Target: ribosomal subunit interface protein from Vibrio.

Target sequence: MNINFNTQSIVLSESMRSHCVTKADHLFALHPQATEIFVSIIHHRSYGQYDVELKVHAEHQWCFVKHSGDEFYHVAAEAFSAMTQKLRKQKTKAKKELRDHSLEVEHDE

Starting minibinder sequence: LPAEFERYLRAFSPEQQRIMRRAYEAAPLPEVRAALRQYARITAAMYRENPEEARGGAEELEQDIADIFEYYN

Computed backbone of the complex, before any changes:
Amino acid sequence: MNINFNTQSIVLSESMRSHCVTKADHLFALHPQATEIFVSIIHHRSYGQYDVELKVHAEHQWCFVKHSGDEFYHVAAEAFSAMTQKLRKQKTKAKKELRDHSLEVEHDE
Amino acid sequence: LPAEFERYLRAFSPEQQRIMRRAYEAAPLPEVRAALRQYARITAAMYRENPEEARGGAEELEQDIADIFEYYN
Repeated sequence: MNINFNTQSIVLSESMRSHCVTKADHLFALHPQATEIFVSIIHHRSYGQYDVELKVHAEHQWCFVKHSGDEFYHVAAEAFSAMTQKLRKQKTKAKKELRDHSLEVEHDE
Repeated sequence: LPAEFERYLRAFSPEQQRIMRRAYEAAPLPEVRAALRQYARITAAMYRENPEEARGGAEELEQDIADIFEYYN
């Protein structure tokens, strides 16, 4: 799995980078079908806000989340939690749709 | 249980440890057991570096385990 960082107006410390790598590894442990993640971090110094945006490629689809706040580690944690839930919902939706199609249309999948 | 899995669980709360052991024993396939070991390794490292990550408790752990089981079933 590939982890890519993009930063604007911030230089990631080793602690910040390691935190995001650990969170990404945790995400991939739950969703092994994910192949690539882009972690975009922007610091808006004028009003003390961090934006963390995640893009994850899984099963031919891209998933996106963005979270903002005044504490980097909290914002990053919220962004990764939201991505975990989003990938979970995608899998549940796909499984339900597949099952429904089998009941309505054909016995061959 | 494998000795390395038991070592990882030491970073978890007693209730979390019980849940993880039960899940490992219930895992139907070697792939599910391997996924649980990897999850435990990564989560233990995360808890050691930032103990506040463990604050979510057993409910979040059970959801994560369910996600792993559902991927392989």

Binding was never measured, so every structure and outcome here is a computed prediction.

## Variant 1

What does A45K, in the binder's third helix, do to the starting design?

Prediction: The modelled interface improves. A45 has no stable contact with the target, whereas the longer lysine just reaches target T22. That reach may help, though so light a contact is thin evidence. This variant becomes the template, the design on which further edits are made.

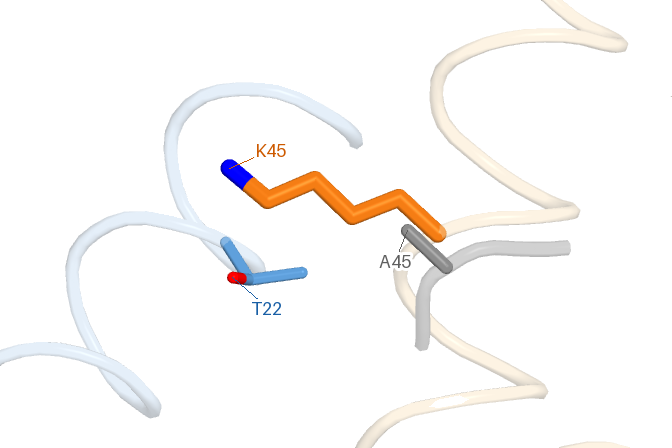
A45K beside target T22, with the old side chain in gray, the new one in orange and the target residue in blue. Throughout, dashed lines are the polar contacts of just the one model drawn; a bond that most other predictions lack is treated as absent in the text.

## Variant 2

How does the template respond to Y39Q+D67Y?

Prediction: The modelled interface deteriorates sharply. In the template, Y39 of helix 3 rests against target H26 and L30, and D67 of helix 5 forms a salt bridge with target R88. The variant cannot be placed reliably on the target. Losing the aromatic packing, the charge pair or both could be responsible, and neither edit is kept.

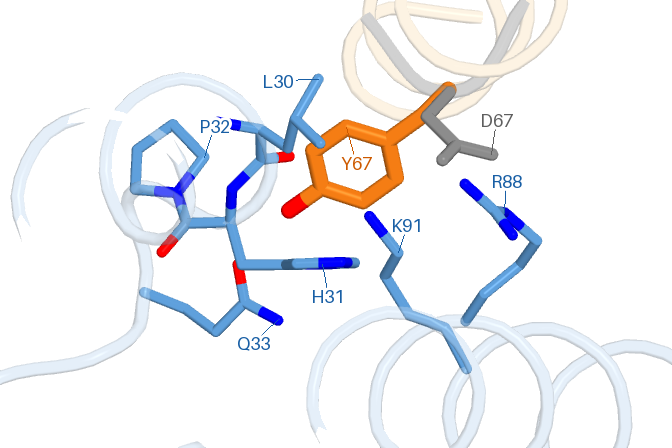
D67Y, overlaid on the template's pose, with target L30, H31, P32, Q33, R88 and K91.

## Variant 3

What follows from I42V in helix 3?

Prediction: The modelled interface is essentially unchanged. Valine is one carbon smaller than isoleucine but still lies against target D25 and H26, suggesting that either branched hydrophobic side chain fits. Elsewhere, binder E70 gains a backbone hydrogen bond to target K95 without evident benefit. The template retains I42.

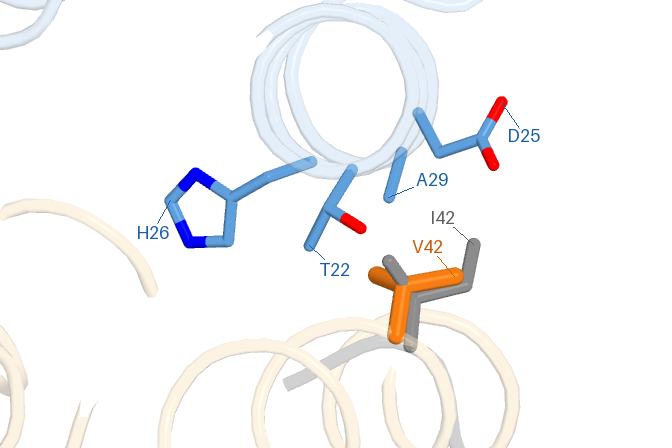
I42V with target T22, D25, H26 and A29.

## Variant 4

And what about I42N?

Prediction: Here the modelled interface deteriorates greatly, and no dependable binding arrangement emerges. Asparagine puts a polar amide where isoleucine meets target D25 and H26. Since the smaller valine is tolerated, polarity is a likelier cause than size. I42 stays.

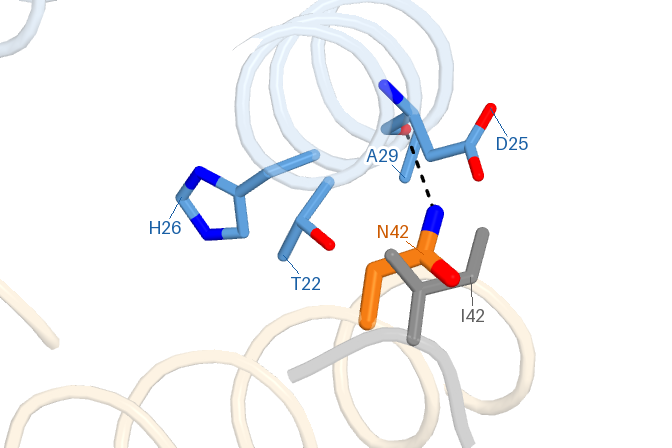
I42N near target T22, D25, H26 and A29.

## Variant 5

What is the effect of E49Q+E62R?

Prediction: The pair improves the modelled interface. On helix 3, E49 hydrogen-bonds to target T22, while Q49 bonds to both S18 and T22, plausibly because an amide can donate as well as accept. Binder E53 also settles against target K23. Position 62, in helix 5, makes no lasting contact before or after, but both edits remove negative charge and their contributions cannot be separated. Both enter the template.

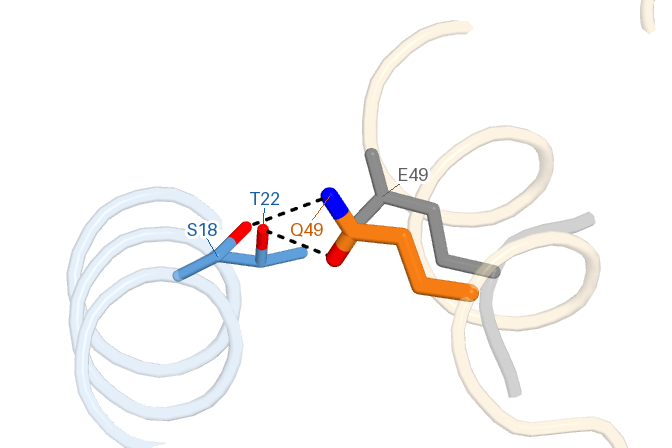
E49Q with target S18 and T22.

## Variant 6

How does Q49S+E70Y fare?

Prediction: The modelled interface deteriorates severely, leaving the binder's placement uncertain. Serine may be too short to reproduce the hydrogen bonds from Q49 to target S18 and T22. In helix 5, E70 has a backbone hydrogen bond to target K95, and tyrosine removes a negative charge near that lysine. Either edit could be at fault, and both are dropped.

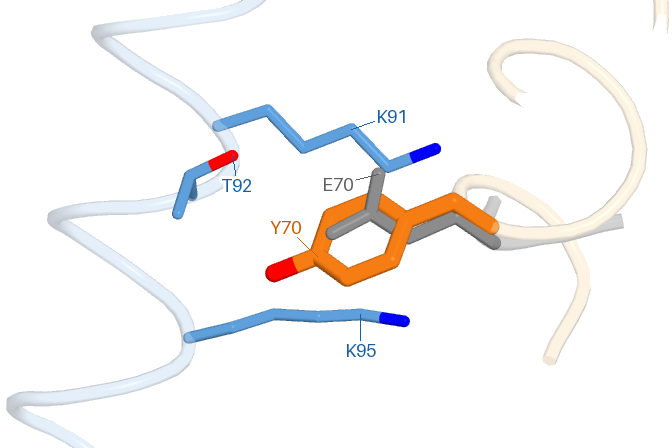
E70Y with target K91, T92 and K95.

## Variant 7

What happens with A11G, in a binder loop?

Prediction: The modelled interface improves. Neither alanine nor glycine is in steady contact with the target, so local contacts do not explain the result. Backbone hydrogen bonds appear elsewhere, from binder D67 to target K91 and from binder N73 to target K95. Glycine's flexibility might let the fold settle differently. G11 is carried forward.

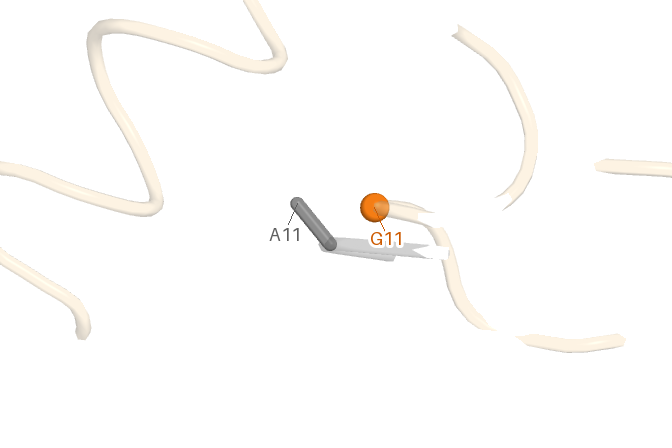
A11G, with no target residue near enough to be drawn.

## Variant 8

What does M46S do in helix 3?

Prediction: It makes the modelled interface deteriorate steeply. Methionine stretches across target T22, K23 and H26, whereas serine only grazes T22 and K23. Binder E53 also loses its packing against target K23, and binder N73 its backbone bond to target K95. The long nonpolar side chain probably fills a space along the target helix that a small hydroxyl-bearing one leaves open. M46 remains.

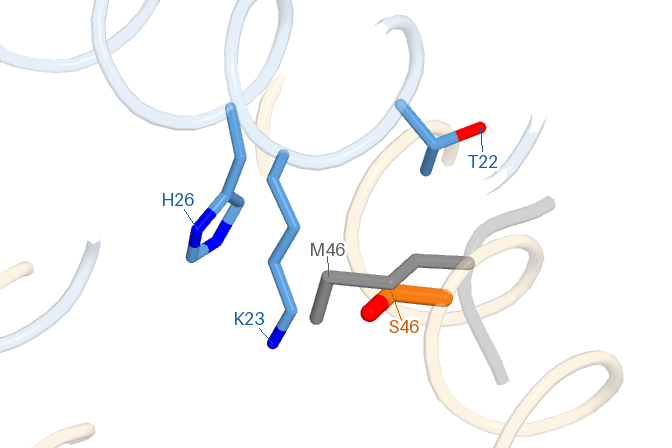
M46S with target T22, K23 and H26.

## Variant 9

How does I42Q compare with the template?

Prediction: The modelled interface deteriorates greatly. Glutamine keeps isoleucine's contacts with target D25 and H26 and even reaches A29, so lost contact is not the explanation. Taken with valine and asparagine, the result suggests that this site needs nonpolar surface, perhaps because burying an amide without good hydrogen-bond partners is costly. The edit is discarded.

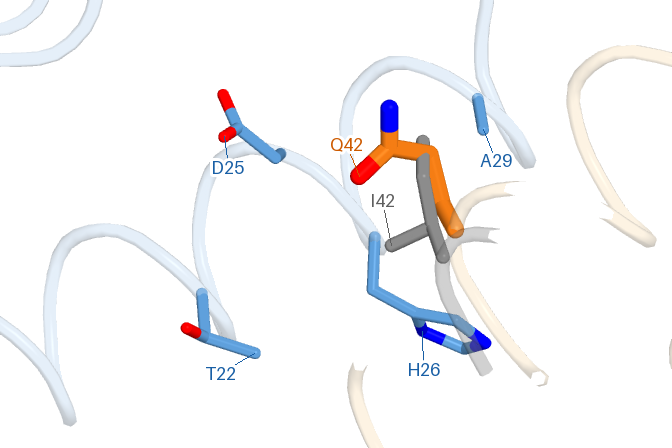
I42Q among target T22, D25, H26 and A29.

## Variant 10

What comes of E70F+Y71F in helix 5?

Prediction: The modelled interface deteriorates. F70 preserves the contact with target K91 and the backbone bond to K95, and adds packing against T92 and K95. F71 still meets target P32 and Q33 but gives up tyrosine's contact with K91 and backbone bond to K95. Binder Q49 also loses packing against target T22, and binder N73 its bond to target K95. These losses may outweigh the added aromatic contact, though neither edit is tested alone. The template stands.

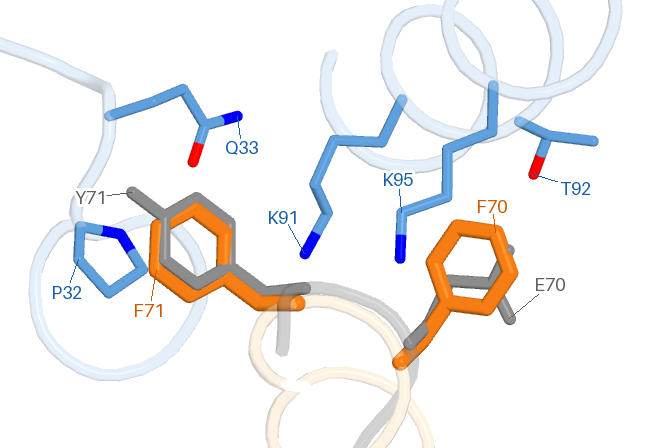
E70F+Y71F with target P32, Q33, K91, T92 and K95.

## Variant 11

What results from Y8M+Q38F?

Prediction: With these edits the modelled interface improves. Q38 in helix 3 has no regular partner, but F38 lies against target A29, which binder Y39 now touches too. A broader hydrophobic patch may more than offset the hydrogen bonds lost from binder T43 to target H26 and from binder E70 and N73 to target K95. Position 8, in helix 1, stays off the interface, although an indirect contribution is possible. The template takes both edits.

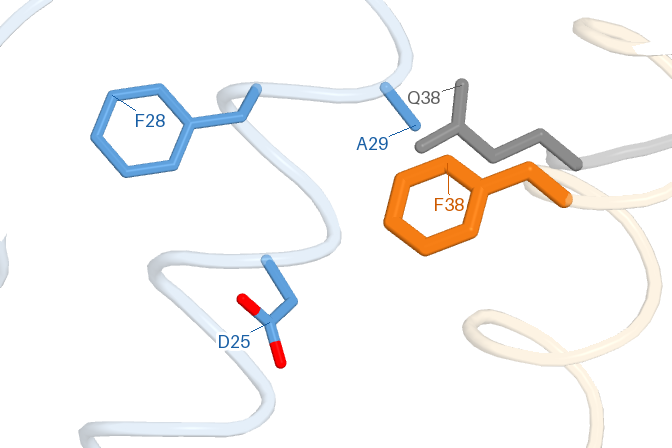
Q38F with target D25, F28 and A29.

## Variant 12

How does E53D, in helix 4, affect the design?

Prediction: The edit improves the modelled interface. Aspartate gives up glutamate's packing against target K23 but keeps the salt bridge and adds a hydrogen bond to target H19. Binder Q49 now also leans on H19 and bonds to it, while binder D64 pairs with the charge of target R88. The shorter acid seems to allow a closer polar network around H19. D53 is adopted.

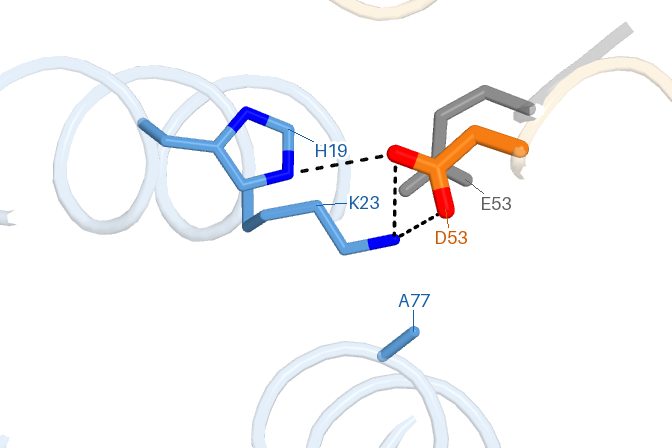
E53D with target H19, K23 and A77.

## Variant 13

What is the outcome of N50S+D67F?

Prediction: The modelled interface deteriorates sharply. F67 touches target L30, H31, R88 and K91, but cannot form aspartate's salt bridge with R88. In a binder loop, N50 brushes target H19 and Y73, and serine brushes only H19. Binder Q49 and D53 both lose their hydrogen bonds to that histidine. Extra packing appears a poor substitute for these polar interactions, whichever edit matters more. Neither is retained.

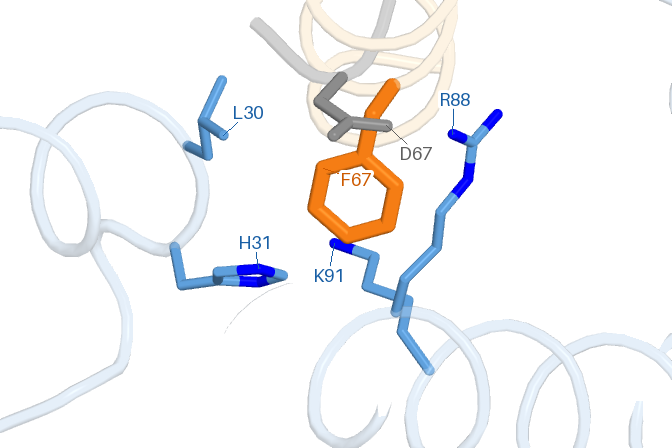
D67F with target L30, H31, R88 and K91.

## Variant 14

What does K45L+Q49H do along helix 3?

Prediction: A large deterioration of the modelled interface follows. K45 by now sits against target T22, which leucine only skims. H49 makes faint contact with target S18 and H19 in place of glutamine's hydrogen bonds to S18, H19 and T22, and binder D53 loses its bond to H19 as well. The rigid ring may fit this network poorly, but leucine could share the blame. K45 and Q49 stay.

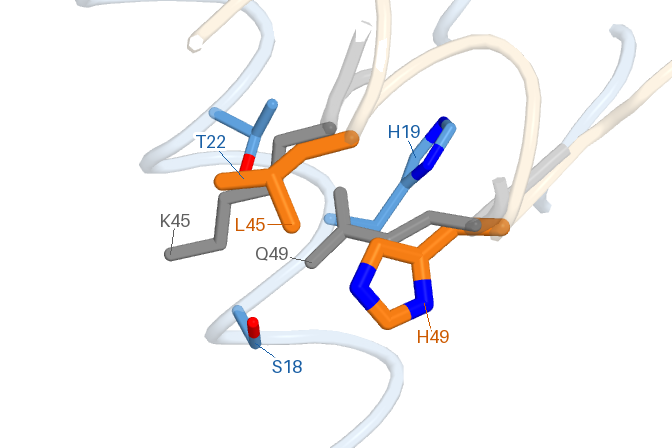
K45L+Q49H with target S18, H19 and T22.

## Variant 15

How does the design respond to D53K+Q63E?

Prediction: The modelled interface deteriorates drastically, with no trustworthy placement of the binder. D53 pairs with target K23 and bonds to H19, so a lysine here would probably replace attraction to K23 with repulsion. Q63 in helix 5 lies against target R88. Glutamate might suit that neighbour, but its own effect is unknown. Both edits are set aside.

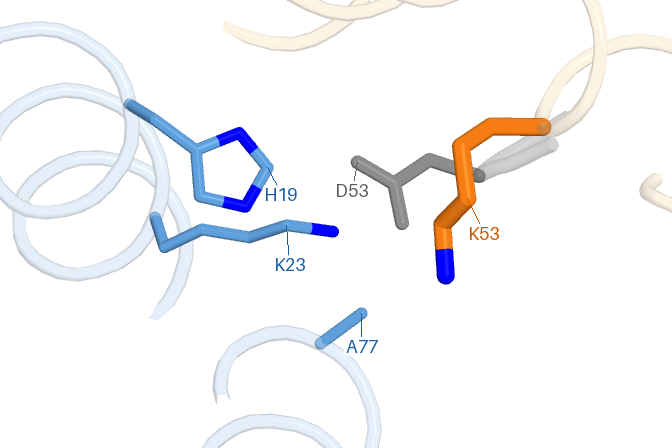
D53K near target H19, K23 and A77.

## Variant 16

What happens with N50F+E70D?

Prediction: The modelled interface deteriorates greatly. Where N50 lightly touches target H19 and Y73, F50 presses against S18 and H19. Binder Q49 loses its hydrogen bonds to both, perhaps crowded out by the ring, and binder K45 loses its packing against target T22. Meanwhile the template's salt bridge from E70 to target K95 disappears, possibly because aspartate is too short. Either change could account for the result, and neither is kept.

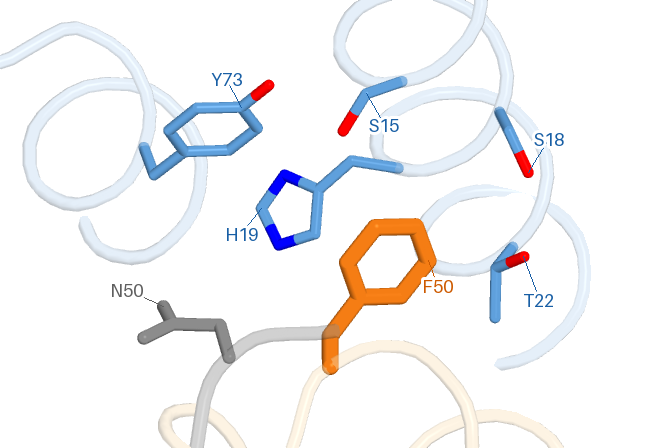
N50F with target S15, S18, H19, T22 and Y73.

## What the target wants

The best design is variant 12, which carries Y8M+A11G+Q38F+A45K+E49Q+E53D+E62R. Its modelled interface is greatly improved over the start and is predicted with confidence.

Final sequence: LPAEFERMLRGFSPEQQRIMRRAYEAAPLPEVRAALRFYARITAKMYRQNPEDARGGAEELRQDIADIFEYYN

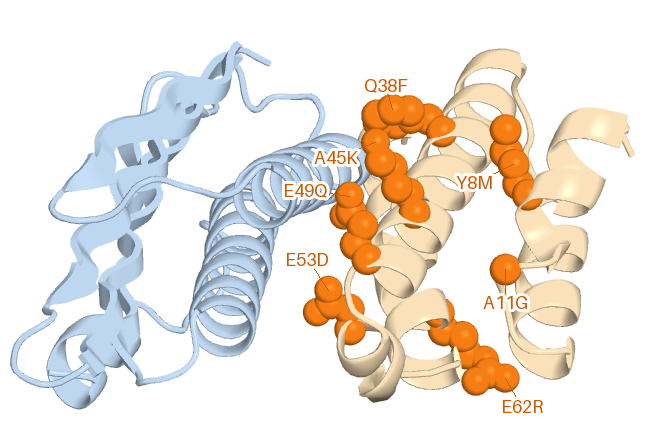
The final complex, with the target in pale blue, the binder in pale orange and side chains that differ from the start as orange spheres.

The predictions favor a hydrophobic face on binder helix 3, where F38, Y39, I42 and M46 cover the target helix from T22 to L30. Single edits give the clearest guidance: position 42 suits isoleucine or valine over an amide, and position 46 suits long, nonpolar methionine over serine.

Beside that face, they favor a polar network. Binder Q49 bonds to target S18, H19 and T22, binder K45 rests against T22, and a short acid at binder position 53 engages both target H19 and K23.

On helix 5, the favored design sets acids against the target's basic residues, with D64 and D67 at R88 and E70 at K95. Binder I68 and Y71 add nonpolar contact with target L30 and P32. Away from the interface, glycine is preferred to alanine at binder position 11.

The predictions argue against aromatic replacements at binder positions 50, 67 and 70, a positive charge at 53, and replacing Y39 or Q49, although all of that evidence comes from paired edits. Touching more of the target tends not to pay when it costs the salt bridges or the hydrogen bonds around target H19.